# Mutations in a minibinder against a bacterial ArsR family transcriptional regulator

The target was a bacterial ArsR family transcriptional regulator.

Target sequence: MSSLSDDRLAACFKAFAHPARLAILRELADNDRRCCGDIVGMLPLAQSTVSQHLHILREAGLIRGEIDGRRSCYCLDGEAVRAFMEGSAALFALLGETEEKCATGPAPVASAGASATAGLEVAEAGR

Starting binder sequence: SEYEEIERLFDEAEEKTKGAEIFRGLVELFRKIFRKLWKKGEVDEKLKRALILTLKGIIKIFSQ

Predicted starting complex, target first:
């Protein structure tokens, strides 16, 4: 099973990147299931606003909705969250290992003390 | 152990992302899910590698 496509990964990050949605996701991570009334009661937001955030998270696939009698209840989608965790790895590894290969900047200083610039092309740094 | 090694990475990532609410939130969520999956015995090698790579990348990004 390959990692998420860039489109799917971006959708997860877009849905994730809001303070209210972070709060909802943290609550569902701490408690396996929460119904809408529970979530509304825990946030300083109107019910319609909470419902919109729940919709956004569900559309991204990060949470699932279930009917419990007349209540809408939610839990994390374990497979989707796992895929999000796995799909993030390549991006963050790449960003954390970025070499200084930007062509628009000047070459690093060619002094012997260039250890802090080890990510730049050493051959240009003054042999 | 592997659990303790990953927990140390989470500790460092949380410290490094204090000024970046969305990334701190990501780290915190991943940590909560990691702990739940570990208790269930559901953390395989693929997920361990993914978490280590993610956390090390985040730490490097926010270290400068």
């Amino acid at each position: 099973m390959s990692s998420l496509s860039d489109d799917r990964l971006a959708a997860c990050f877009k849905a994730f990147a809001h303070p209210a949605r972070l709060a909802i996701l943290r609550e569902l991570a701490d408690n396996d299931r929460r119904c809408c009334g529970d979530i509304v009661g825990m946030l300083p937001l109107a019910q319609s606003t909470v419902s919109q955030h729940l919709h956004i998270l569900r559309e991204a696939g990060l949470i699932r909705g279930e009917i419990d009698g007349r209540r809408s209840c939610y839990c994390l989608d374990g497979e989707a969250v796992r895929a999000f965790m796995e799909g993030s790895a390549a991006l963050f590894a790449l960003l954390g290992e970025t070499e200084e290969k930007c062509a628009t900047g000047p070459a690093p200083v060619a002094s012997a003390g260039a250890s802090a610039t080890a990510g730049l092309e050493v051959a240009e740094a003054g042999r | 152990s592997e659990y303790e090694e990953i927990e140390r990475l989470f500790d460092e990532a949380e410290e490094k992302t204090k000024g970046a609410e969305i990334f701190r939130g990501l780290v915190e969520l991943f940590r909560k899910i990691f702990r739940k999956l570990w208790k269930k015995g559901e953390v395989d090698e693929k997920l361990k590698r993914a978490l280590i790579l993610t956390l090390k990348g985040i730490i490097k990004i926010f270290s400068q």

All structures and binding changes described here were predicted by a model, and none was measured.

## Round 1: E5A/A20S

Neither E5, in the binder's first helix, nor A20, in a loop, made steady contact with the target. Predicted affinity decreased, and the starting design remained the reference. The new side chains also stayed clear of the target, so the contacts did not explain the loss.

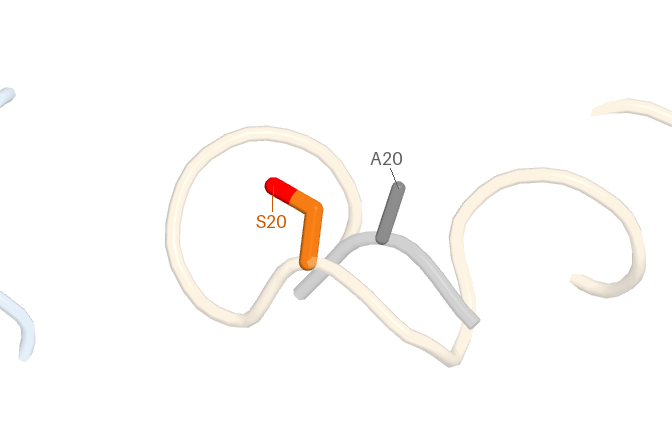
A20S, with the old side chain in gray and the new one in orange; target residues, otherwise blue, are too distant to appear. The close-ups each come from a single predicted structure, whose polar contacts are dashed; the text goes by what most predictions agree on, which may be fewer bonds.

## Round 2: E21D/D44E

Binder E21, in helix 2, grazed target L22, while loop residue D44 formed a salt bridge with target R82 near the like-charged target E86. The pair was expected to reduce affinity and was dropped. D21 still grazed L22, but E44 had no stable contact. The longer acid may have been poorly placed for the bridge, although neither mutation was tested alone.

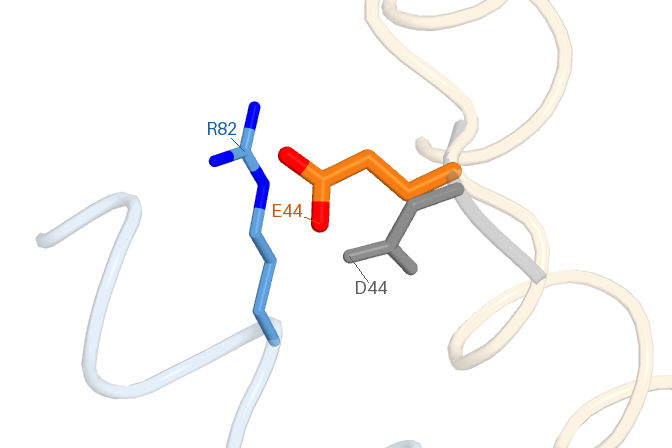
D44E beside target R82.

## Round 3: D44W

Binder D44, the loop partner of target R82, became tryptophan. By the model, this variant was far less likely to bind. W44 only brushed R82, and the backbone hydrogen bond from binder E42 to that arginine disappeared. Exchanging a small acid for a bulky neutral ring probably unsettled the loop's attachment. D44 was retained.

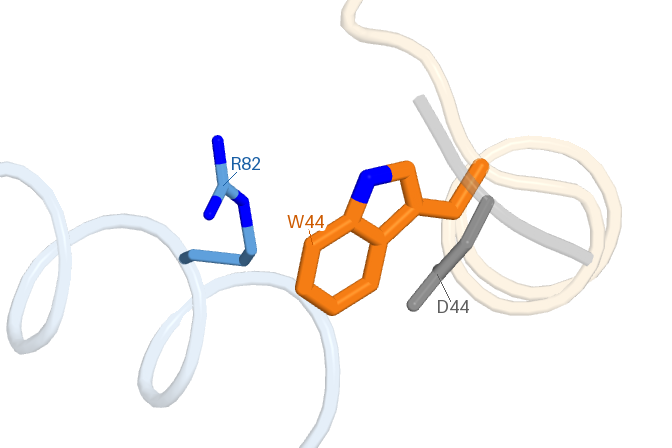
D44W with target R82.

## Round 4: K46L

In helix 3, binder K46 lay against target E86 and formed a salt bridge with it. Leucine lowered predicted affinity and was not kept. L46 still touched E86 but could not pair with its charge, suggesting that the lysine's value lay in its positive charge.

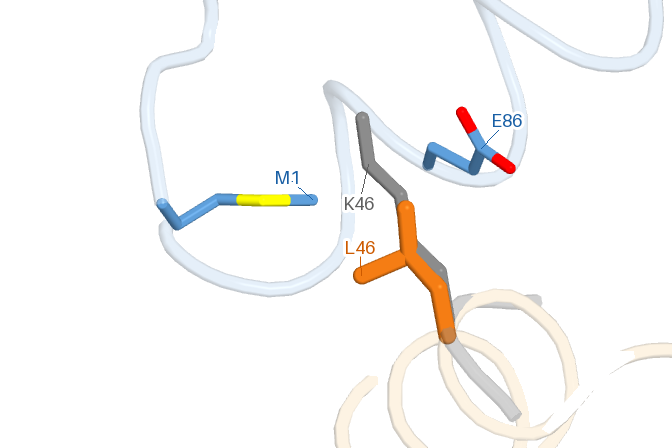
K46L with target M1 and E86.

## Round 5: T54R/I58L

Binder T54 and I58, both in helix 3, rested on target F92, and T54 also hydrogen-bonded to the backbone of target A89. Predicted affinity fell sharply, and the reference stood. The model could not place this binder reliably, so its contacts could not be read. A long, charged arginine may have been unsuited to this largely nonpolar patch, but its effect could not be separated from that of I58L.

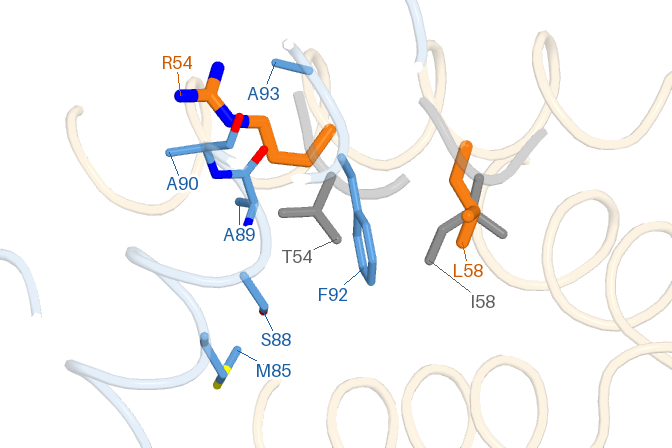
T54R/I58L among target M85, S88, A89, F92 and A93.

## Round 6: I33V

Binder I33, in helix 2, contacted the hydrophobic target residues L76, V81 and M85. Valine was expected to enhance affinity, and the variant became the reference. V33 kept V81 and M85 but no longer reached L76. The smaller branched side chain may have fitted more comfortably, though the contacts alone did not account for the gain.

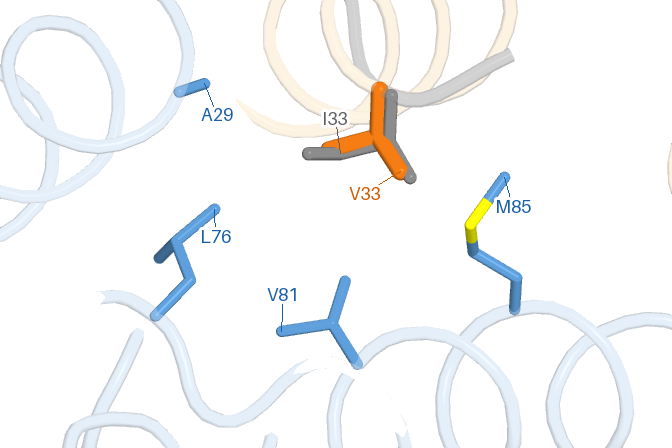
I33V with target A29, L76, V81 and M85.

## Round 7: F30L

The ring of binder F30, in helix 2, sat against target F84 and M85. With leucine there, predicted affinity decreased greatly, and the variant was set aside. L30 reached only M85, and its neighbors shifted. Binder L26 lost target F13 and F92, binder I22 exchanged target F16 for H18 and L22, and binder L29 gained target R26. In this background, the ring appeared to help seat helix 2.

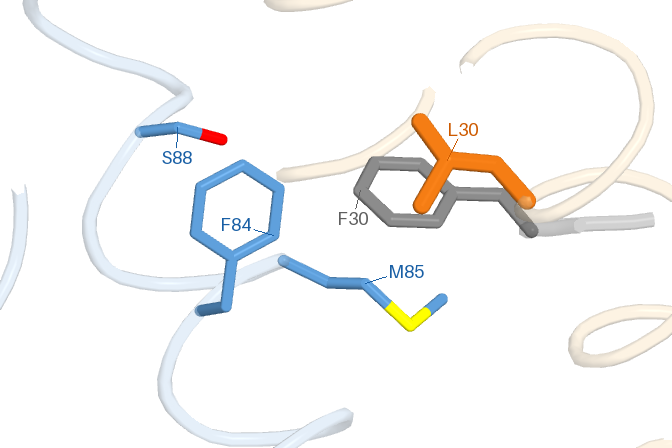
F30L with target F84, M85 and S88.

## Round 8: I58F

Binder I58, which met target F92 from helix 3, became phenylalanine. The model rated the variant much less likely to bind, so isoleucine stayed. F58 still contacted F92, while in binder helix 2, L26 lost target F13 and I22 gained target H18. The larger ring may have shifted the binder as a whole.

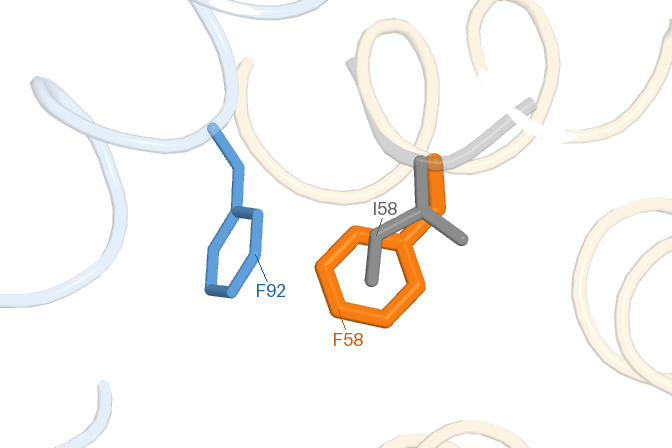
I58F next to target F92.

## Round 9: L37M

Binder L37, in helix 2, had only marginal contact with target R82. Methionine left predicted affinity essentially unchanged and was not adopted. M37 lay more fully against R82, but extra nonpolar contact with this charged residue seemed to add little.

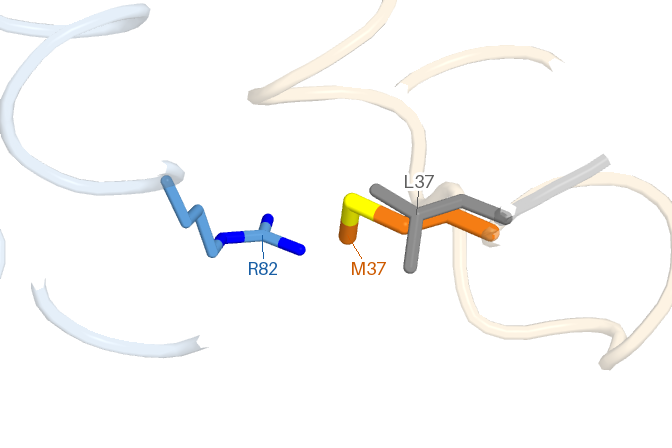
L37M alongside target R82.

## Round 10: T54L

Binder T54 touched target F92 and hydrogen-bonded to the backbone of target A89. Leucine increased predicted affinity and joined I33V in the reference. L54 gave up the hydrogen bond but nestled among target M85, S88, A89 and F92. Binder I22 also gained target L22, and binder F30 gained target V81. Broader hydrophobic packing along the target helix probably outweighed the lost polar interaction.

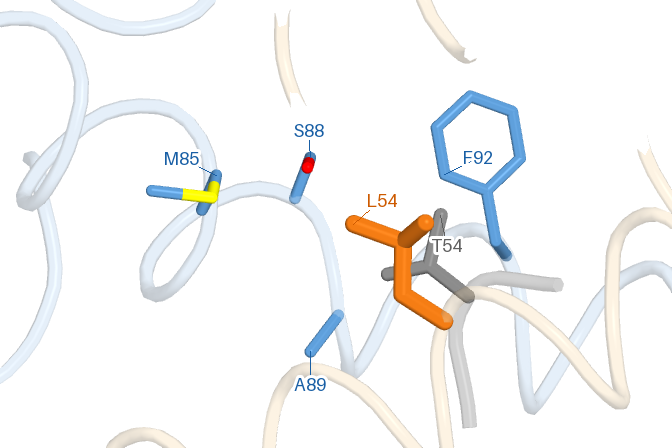
T54L with target M85, S88, A89 and F92.

## Round 11: E21D/L37E

In binder helix 2, E21 lightly touched target L22, and L37 skimmed target R82 and M85. Together the mutations were expected to reduce affinity, and neither was kept. D21 remained marginal, whereas E37 formed a salt bridge with R82. Another acid may have offered little to an arginine already paired with binder D44. However, aspartate is also less favorable in helices, and E21D was present in the Round 2 decrease too, so either mutation could have been responsible.

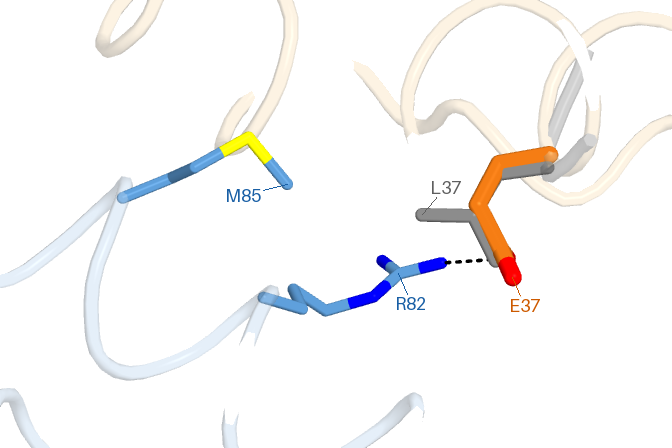
L37E with target R82 and M85.

## Round 12: F30Y

Binder F30, now contacting target V81, F84 and M85, became tyrosine. Predicted affinity decreased, leaving the reference unchanged. Y30 kept F84 and M85, lost V81, and formed hydrogen bonds to target S88 and the F84 backbone. These bonds perhaps failed to repay the cost of burying a hydroxyl group in a hydrophobic site.

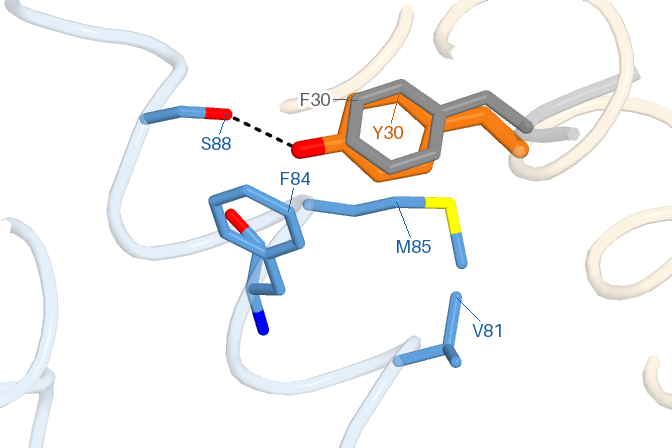
F30Y among target V81, F84, M85 and S88.

## Round 13: G57H

Binder G57, in helix 3, made glancing contact with target F92, A93 and G96. Histidine was expected to reduce affinity greatly and was rejected. H57 pressed against F92 and A93, but binder I22 lost target L22, binder F30 lost target V81, and binder D44 was no longer near target E86. A large side chain at this close approach probably pushed the binder out of position.

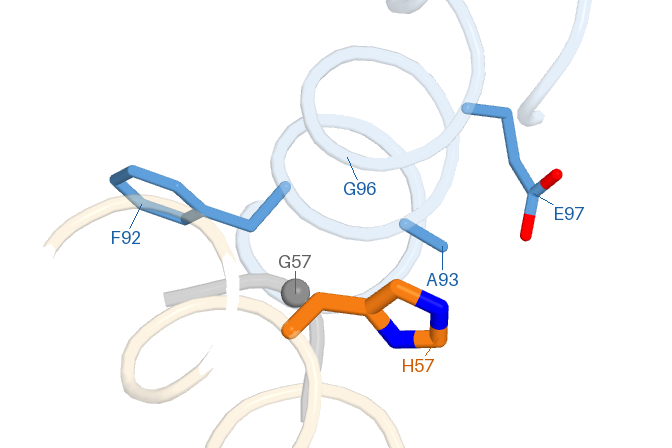
G57H with target F92, A93, G96 and E97.

## Round 14: E42L

Binder loop residue E42 hydrogen-bonded to target R82 through its backbone. By the model, the leucine variant was about as likely to bind as the reference, which was retained. L42 made the same bond, consistent with an interaction that depended little on the side chain.

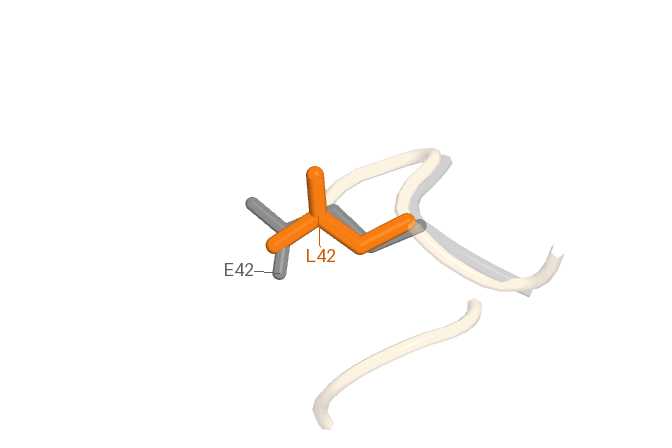
E42L, with no target residue near enough to be shown.

## Round 15: I61L

Near the end of helix 3, binder I61 contacted target F92 and L95. Predicted affinity held steady with leucine, and the mutation was not carried forward. L61 kept only L95, suggesting that contact with F92 from this position was dispensable.

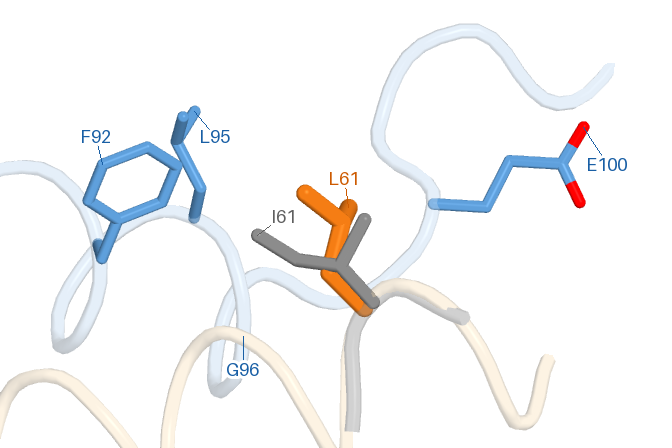
I61L with target F92, L95, G96 and E100.

## Round 16: G57A

Binder G57, lying just within reach of target F92, A93 and G96, became alanine. Predicted affinity dropped steeply, and glycine stayed. A57 contacted F92, binder F30 gained target S88, and binder K60 hydrogen-bonded to the backbone of target G96. Yet the same contacts were lost elsewhere as with histidine, including those to target L22 and V81. Even a methyl group seemed enough to disturb the fit between the helices.

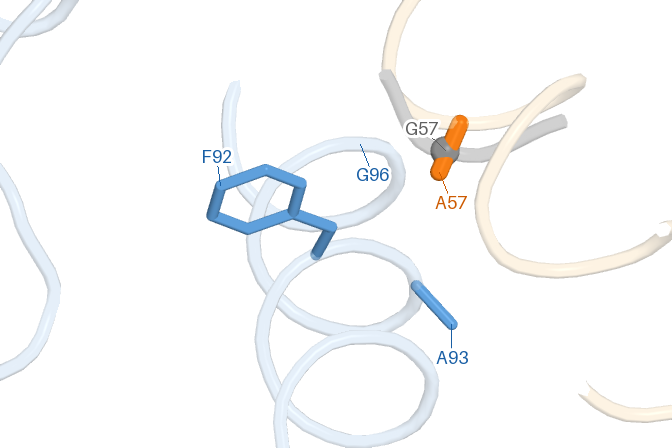
G57A facing target F92, A93 and G96.

## Round 17: F30L/A50S

Binder F30 contacted target V81, F84 and M85, while binder A50, in helix 3, lay against target E86. The double mutant was more likely to bind, by the model, and became the reference. L30 kept F84 and M85, and S50 stayed against E86. Binder E21 gained target P19, and binder I22 gained target H18 and P19 while leaving F16. Binder L26 lost target F92, and binder L54 lost target S88.

F30L had greatly reduced predicted affinity in Round 7, before T54L and A50S were present. Either or both may have let helix 2 settle differently around the smaller side chain, which this time still reached target F84. Neither mutation in this round could be credited alone.

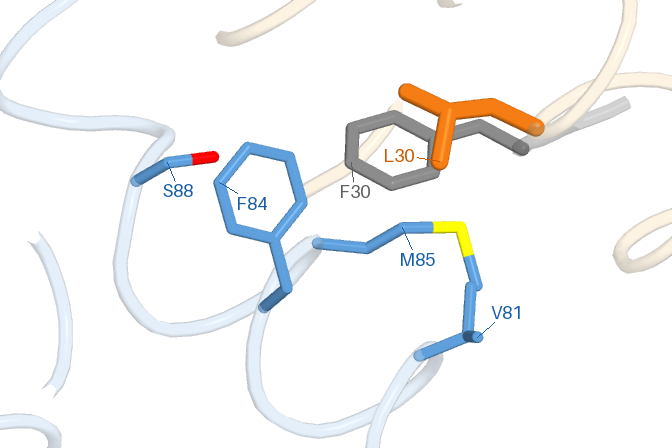
F30L with target V81, F84, M85 and S88.

## Round 18: L53A/L54V

In binder helix 3, L53 brushed target A89 and A93, and L54 contacted target M85, A89 and F92. Shortening both decreased predicted affinity, so the leucines were kept. A53 sat against A93, and V54 retained A89 and F92, but both V54 and binder L51 lacked contact with M85. Poorer coverage of that methionine was a plausible cause, although the two mutations were not separated.

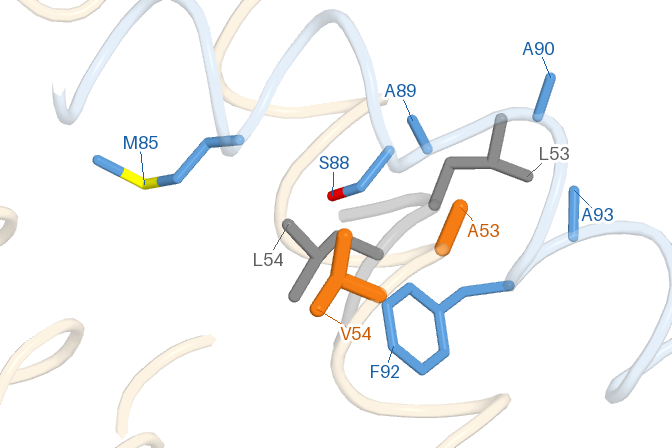
L53A/L54V with target M85, S88, A89, F92 and A93.

## Final design: F30L/I33V/A50S/T54L

The Round 17 variant was the best overall. Its interface was predicted with confidence, and the model rated it far more likely to bind than the starting design.

Final binder sequence: SEYEEIERLFDEAEEKTKGAEIFRGLVELLRKVFRKLWKKGEVDEKLKRSLILLLKGIIKIFSQ

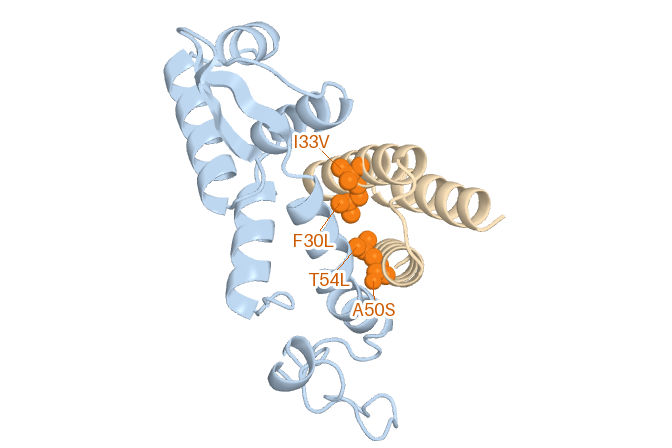
The final complex, with the target in pale blue, the binder in pale orange and the side chains that differ from the start as orange spheres.

## What the predictions favored

The predictions favored a closely fitted hydrophobic face on binder helices 2 and 3. Binder I22, L26 and L29 covered the target region from F16 to R26. Binder L30, V33, L47, L51 and L54 lined the target helix from V81 to F92, with binder F23 and I58 also meeting F92. Valine was preferred to isoleucine at binder position 33, and leucine to threonine at 54. Position 30 favored a nonpolar side chain over tyrosine, with leucine succeeding only alongside L54 and S50.

Around this face, the favored design paired opposite charges: binder D44 with target R82, and binder K46 with target E86. Binder E28, K32 and K36 bridged to target R26, D30 and D32, respectively, but were never varied. L37M, E42L and I61L were tolerated without predicted benefit.

The model disfavored replacing the short acid at binder position 44, removing the positive charge at 46, shortening 53 and 54 together, and combining T54R with I58L. It strongly disfavored added bulk opposite target F92 at binder positions 57 and 58, where glycine and isoleucine remained the best of the residues tried.